# Swapping side chains on a minibinder for a DjlA domain

A phenylalanine stood out from one helix of the target, within reach of both helices of a 70-residue minibinder. The target was a co-chaperone DjlA N-terminal domain-containing protein from Cytophagales.

Target sequence: MFGFFENEQTRKVKSHLMNLAALAKADGHLDEREMSFIVAVGRKNGMRADEVRSIVGNASTIRLIIPDNDSERFDQIFDLVDMMLADGVVDDTEMDFCIGMAEKLGFRKDIVQVLVRKISQGVKDGFPRDQIKEDTQAFLGN

Starting binder: MSLLSSSDEFANLLFAAYVFWKLKRMDKKREELKKKNGPMTPEQEEAFEEEVERWVERQIDRFEERQRRR

The two are predicted to dock like this:
């Protein structure tokens, strides 16, 4: 009885850890820091280290499924930019990473640069996240 | 709202891709500094590892917070 809800949360965490491990393995190597990050996520969610290592060892290679909907593709690039801005300003190296991810989502390089600057300005101006998202998405749709 | 939707799964993987990329960038920056300035002292090595660990902890907190909102 005690573990039922914990087991369900553990199942959701296991699913996320499996996806992280599959992502790390998709590049053909899983390095020590990637493993440490995956283990830390599992342990913070109440999992034993041996459980996490088993998940990583059993994770299969998966193909990254790219959303085919323009709104979902925008949501993904917006979330990436929002996450990067939480670490500080987006420098040239981070812009290149963002462009690379956005191109996989079907965005042109010049559009990505405009998106990053527009989102960055909205954050600087103190607008709510949802307002910045709507304004930026409307800009692209026109 | 489902954590198992294709959009939510992709978002989580994109977050992880950024984290893994940034960790490699930190290690690369450390190696570049060692080439420029010479070997780091044990104190400098420990300070670098502590900064990486603190950054990782912040990312885990962000990851968990995003799960609650989604």
């Amino acid at each position: 009885m005690f573990g039922f809800f914990e087991n369900e949360q553990t199942r959701k965490v296991k699913s996320h850890l499996m996806n992280l491990a599959a992502l790390a393995k998709a590049d053909g190597h899983l390095d020590e820091r990637e493993m440490s990050f995956i283990v830390a996520v599992g342990r913070k969610n109440g999992m034993r280290a041996d459980e996490v290592r088993s998940i990583v060892g059993n994770a299969s290679t998966i193909r990254l499924i790219i959303p085919d909907n323009d709104s979902e593709r925008f949501d993904q690039i917006f979330d990436l930019v929002d996450m990067m801005l939480a670490d500080g300003v987006v420098d040239d190296t981070e812009m290149d990473f963002c462009i690379g991810m956005a191109e996989k989502l079907g965005f042109r390089k010049d559009i990505v640069q405009v998106l990053v600057r527009k989102i960055s300005q909205g954050v600087k101006d103190g607008f709510p996240r949802d307002q910045i998202k709507e304004d930026t998405q409307a800009f692209l749709g026109n | 709202m489902s954590l198992l939707s294709s959009s939510d799964e992709f978002a989580n993987l994109l977050f992880a891709a950024y984290v893994f990329w940034k960790l490699k960038r930190m290690d690369k920056k450390r190696e570049e500094l060692k080439k420029k300035n010479g070997p780091m002292t044990p104190e400098q090595e420990e300070a670098f590892e502590e900064e990486v660990e603190r950054w990782v902890e912040r990312q885990i907190d962000r990851f968990e917070e995003r799960q609650r909102r989604r």

That phenylalanine, target F37, belonged to a hydrophobic surface bordered by charged residues. All structures and changes in binding described here were computed rather than measured. Each trial applied swaps to the best design so far, called the template, and was compared with it. Residues belong to the binder unless labelled as the target's.

## Trial 1: F20I/R62E

Predicted affinity fell. F20 had nestled among target L23, A24, F37 and I38, while R62 paired with target D87. The variant could not be placed reliably, but a smaller side chain in that hollow and an acid facing an acid were both plausible costs.

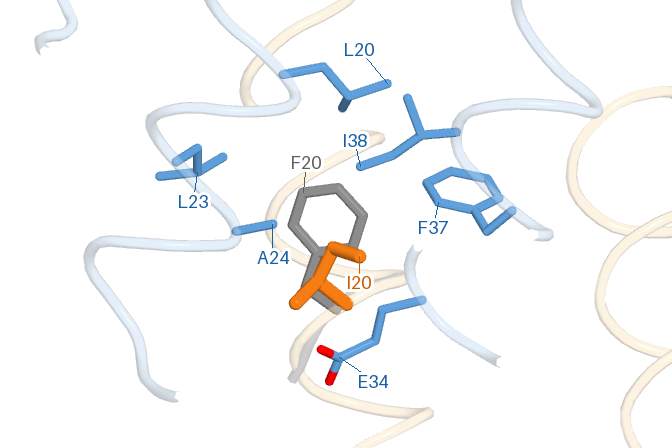
F20I, with the old side chain gray, the new one orange, and target residues including L23, F37 and I38 blue. These views use one predicted model apiece and draw its polar contacts as dashes; the text counts only contacts that most of the models share.

## Trial 2: F20L/E49D

These swaps were expected to reduce affinity. No dependable model of the complex emerged. Leucine may have filled the hollow less well than the ring, or the shorter aspartate may have missed target R33, the salt-bridge partner of E49.

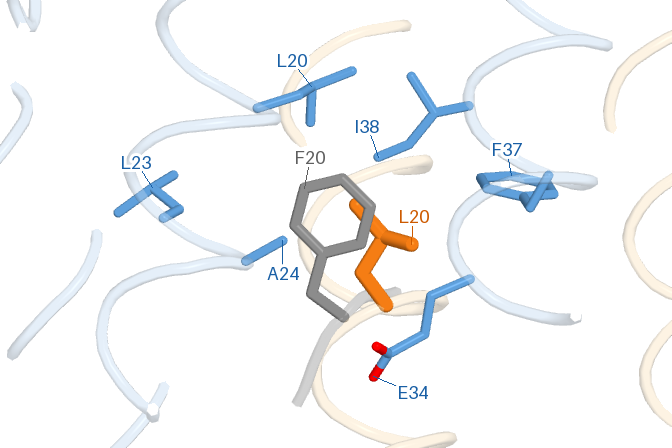
F20L among target L23, A24, F37 and I38.

## Trial 3: Y18V/I60M/Q67D

Computed binding went down sharply. Y18 had lain against target M83, M84 and F97, I60 had touched target F37 and V41, and Q67 had hydrogen-bonded to target H16. The new arrangement was uncertain, though valine probably left much of the tyrosine's space empty.

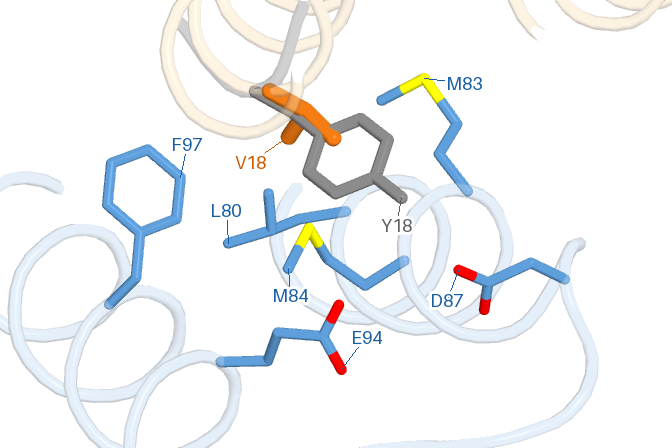
Y18V beside target M83, M84, D87 and F97.

## Trial 4: E9K/F48A

Predicted affinity held about level, and the template stayed. E9 had only grazed target N19, and F48 target R33; neither replacement made a lasting contact. Both positions seemed peripheral in this design.

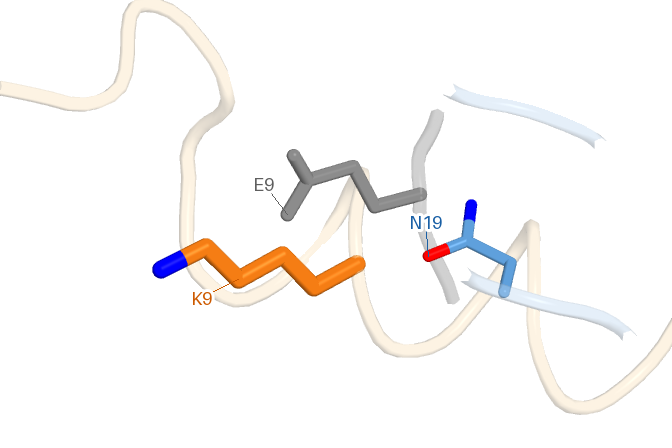
E9K near target N19.

## Trial 5: L13M/Y18F

Computed binding hardly moved, so neither swap was kept. M13 added target I62 to the leucine's contacts. F18 gave up the hydrogen bond to target D87 but retained its hydrophobic neighbours and reached target L80, suggesting that the ring mattered more than the hydroxyl.

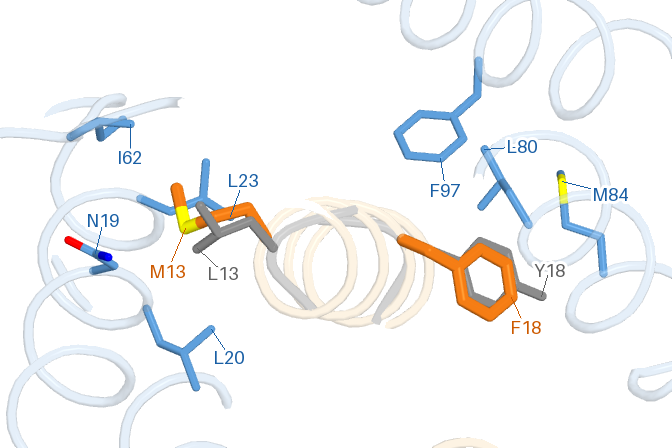
Y18F and L13M with target L23, I62, L80, M84 and F97.

## Trial 6: R25F/R62K

This variant was expected to be a weaker binder. R25 had formed salt bridges with target D91 and E94, which phenylalanine cannot do. Lysine might also have imitated R62 poorly at target A86 and D87, but there was no trustworthy structure to check.

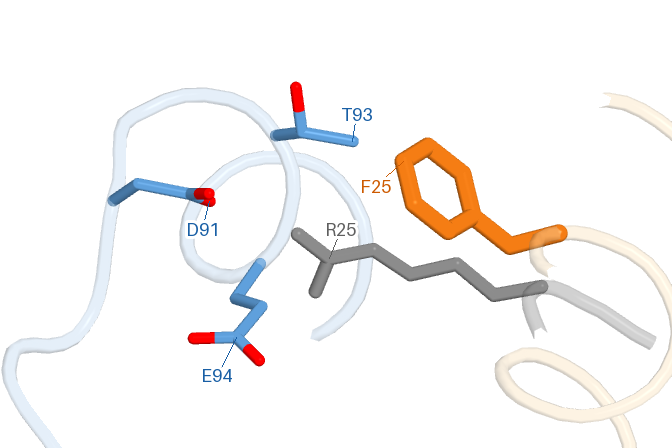
R25F beside target D91, T93 and E94.

## Trial 7: Y18L/R25E

Predicted affinity decreased. The swaps removed the ring beside target F97 and put a negative charge where R25 had met target D91 and E94. Either could have been responsible, and the binder's placement remained unresolved.

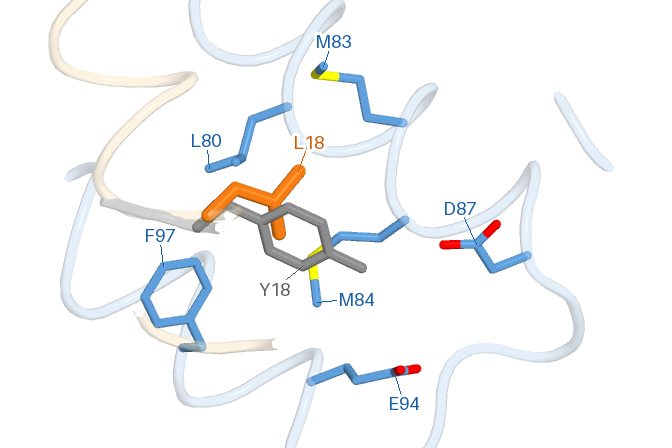
Y18L near target M83, M84 and F97.

## Trial 8: S7N/R62F/E64T

Computed binding went down. S7 had hydrogen-bonded to target Q76, R62 to the backbone of target A86, and E64 to target N45. Disturbing these polar links may have hurt, although the new contacts could not be modelled with confidence.

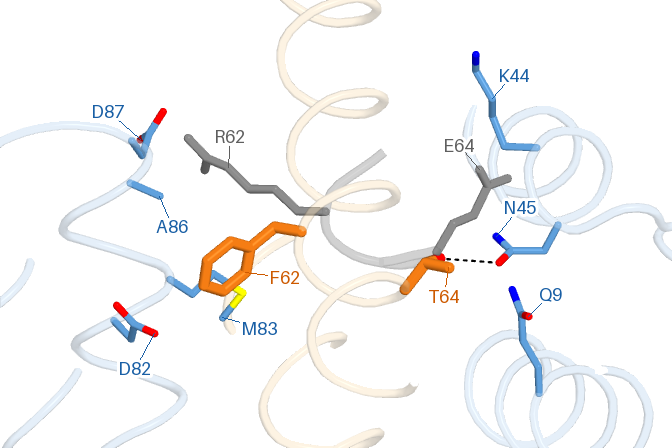
R62F and E64T with target K44, N45, A86 and D87.

## Trial 9: L3F/W21F/Q67M

Predicted affinity was essentially unchanged, and the template was retained. F21 met target T93, E94 and F97 as tryptophan had, so the smaller ring appeared sufficient. Position 3 still had no stable partner, and M67 lost the glutamine's contact with target H16 at little apparent net cost.

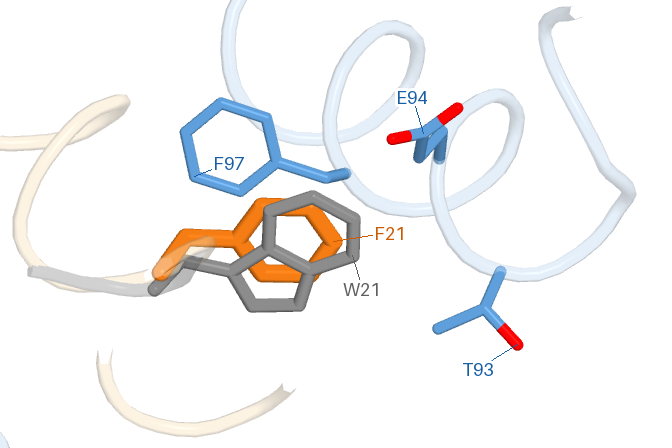
W21F against target T93, E94 and F97.

## Trial 10: L4D/Y18W

Predicted affinity rose, and this design became the template. W18 lacked the tyrosine's hydrogen bond but spread across target L80, M84, D87 and F97, where its broader ring plausibly fitted better. D4 brushed target K12, and nearby M1 and L3 gained contacts, so the binder's N-terminus may have shared the credit.

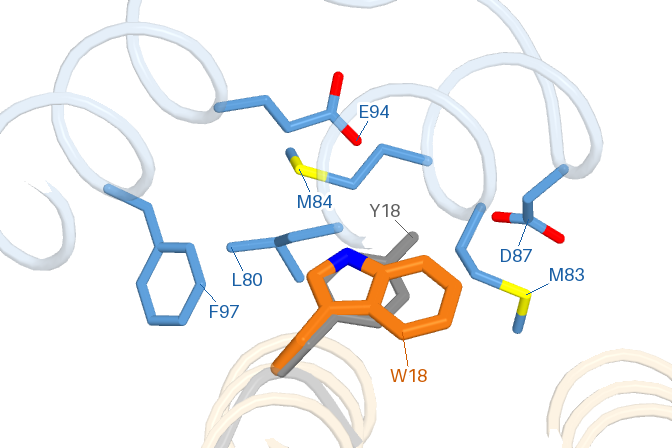
Y18W among target L80, M84, D87 and F97.

## Trial 11: F10L/L13I/W21F

Together these swaps were expected to enhance affinity, and all were carried forward. L10 lost target I66 but kept its other neighbours, I13 added target L64, and F21 preserved the tryptophan's contacts. A17 also reached target F97, and R25 regained its salt bridge to target E94. Smaller side chains at 10 and 21 may have let the helix settle better.

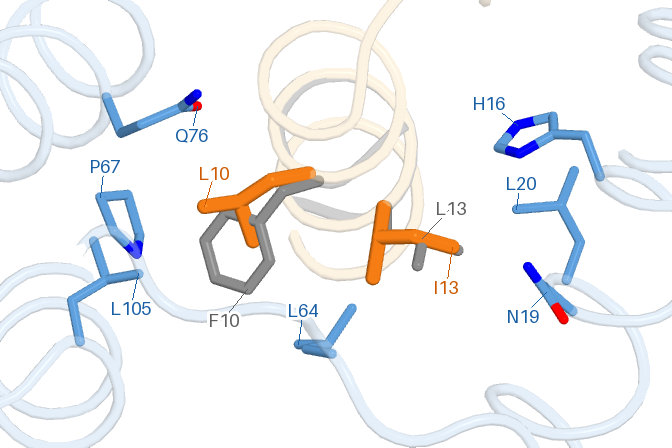
F10L and L13I with target H16, N19, L64, P67 and L105.

## Trial 12: F15V/R25K

Predicted affinity fell steeply. F15 had rested on target F37, whereas V15 touched target M83 instead, and A16 also lost target F37. Since K25 kept the salt bridges to target D91 and E94, the missing ring was the likelier cause, though it was not tested alone.

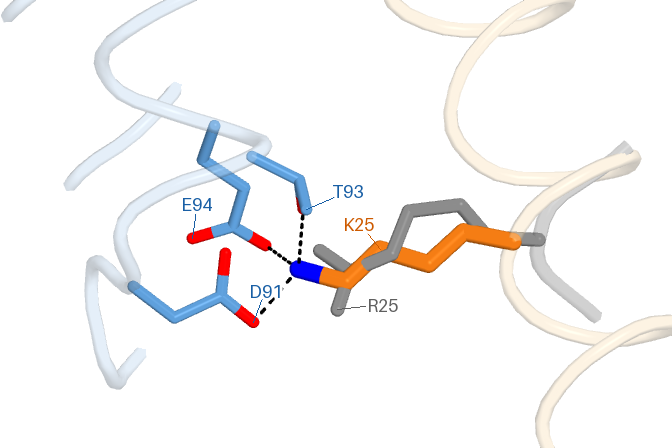
R25K facing target D91, T93 and E94.

## Trial 13: W18F/F63I

The result was expected to be a much weaker binder. F18 held target M84 and F97 but let go of target L80, M83 and D87. I63 lost the phenylalanine's contact with target M83 and only skimmed target F37. F18 had been tolerated in place of tyrosine in trial 5, so the large drop may have reflected shrinking both side chains around target M83.

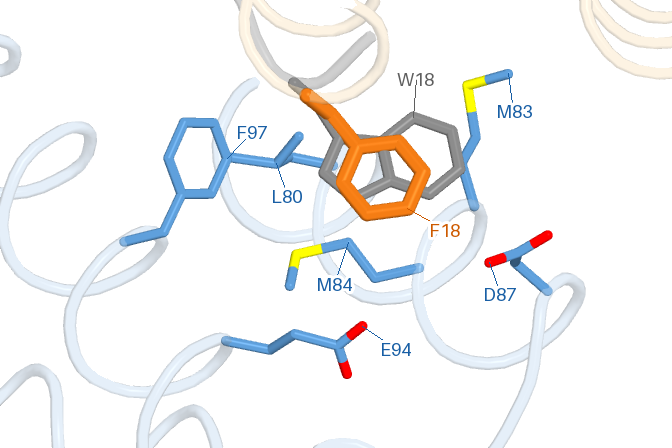
W18F among target L80, M83, M84 and F97.

## Trial 14: L3S/W18Y

Computed binding went down. L3 had leaned on target K12, V13 and H16, and serine held none of them. Y18 kept the tryptophan's hydrophobic partners but not target D87. A loosened N-terminus, the smaller ring or both could explain the decline.

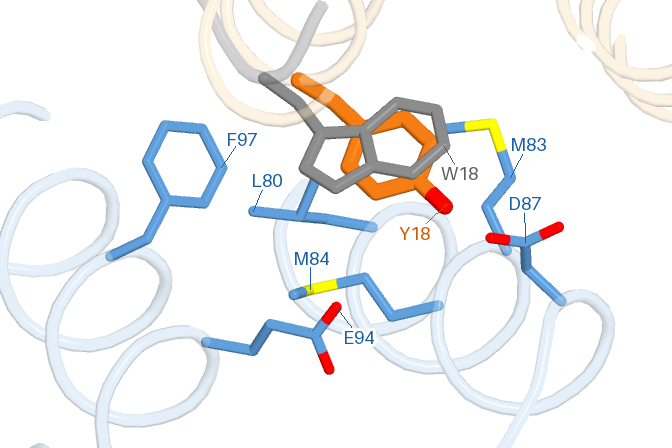
W18Y beside target M83, M84, D87 and F97.

## Trial 15: I13M/R30E

Predicted affinity increased, making this the new template. The longer, flexible M13 added target L20 and L23 to the isoleucine's contacts. R30 had sat near the like-charged target R33, and E30 formed a salt bridge there instead. Methionine had brought no clear gain in trial 5, which hinted that the charge reversal mattered, although the template differed then.

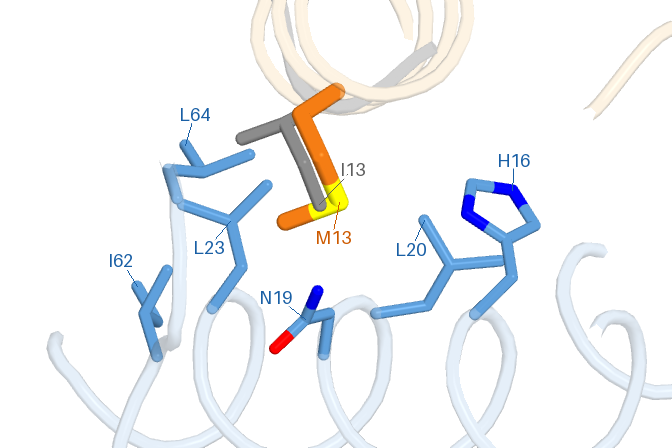
I13M with target H16, N19, L20, L23 and L64.

## Trial 16: R25V/D27M/R62Y

These swaps were expected to reduce affinity greatly. V25 lost the salt bridges to target D91 and E94, and M27 traded its predecessor's bridge to target R33 for packing. Y62 gained a hydrogen bond to target D82, but the binder shifted and M1 lost contacts. The additions apparently could not make up for the missing charge pairs.

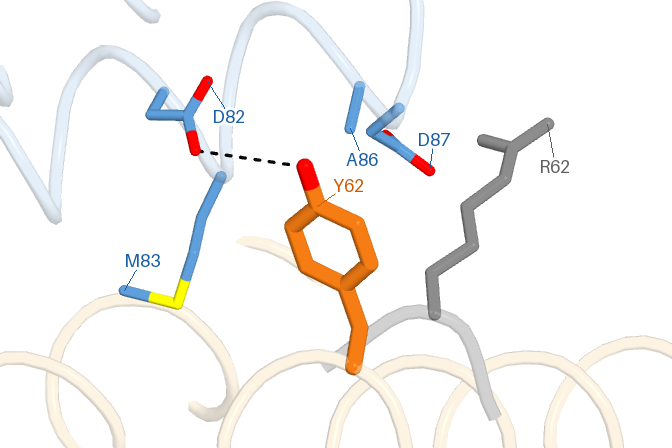
R62Y near target D82, M83, A86 and D87.

## The design carrying L4D/F10L/L13M/Y18W/W21F/R30E

The best design came from trial 15 and was expected to be a far stronger binder than the start.

Final binder: MSLDSSSDELANMLFAAWVFFKLKRMDKKEEELKKKNGPMTPEQEEAFEEEVERWVERQIDRFEERQRRR

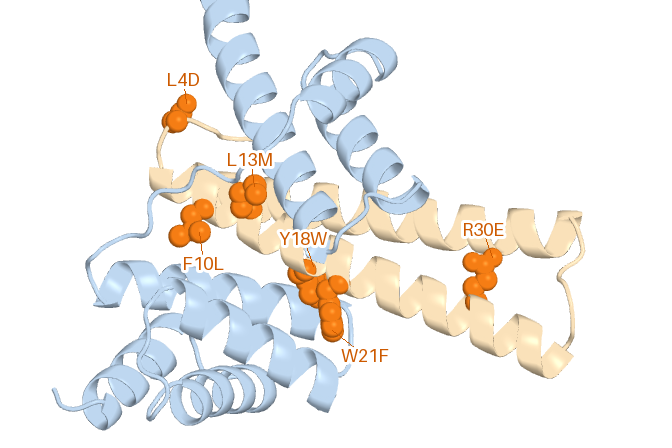
The whole final complex, with the target pale blue, the binder pale orange and the side chains that differ from the start as orange spheres.

## What this target wanted from a binder

The predictions favored a hydrophobic face on the first helix, rich in aromatic rings: F15 between target F37 and M83, W18 against target L80, M84 and F97, and F20 among target L23, F37 and I38. Leucine sufficed at 10 and phenylalanine at 21, with methionine fitting at 13. L3 by target V13 and F63 on target M83 extended the interface.

Around that face, they favored complementary charges: a basic residue at 25 for target D91 and E94, and acids at 27, 30 and 49 for target R33.

Designs fared worse when they replaced the rings at 15, 18, 20 or 63 with aliphatic side chains, or removed the positive charge at 25. Because every trial combined swaps, each of these single-position preferences remained an inference.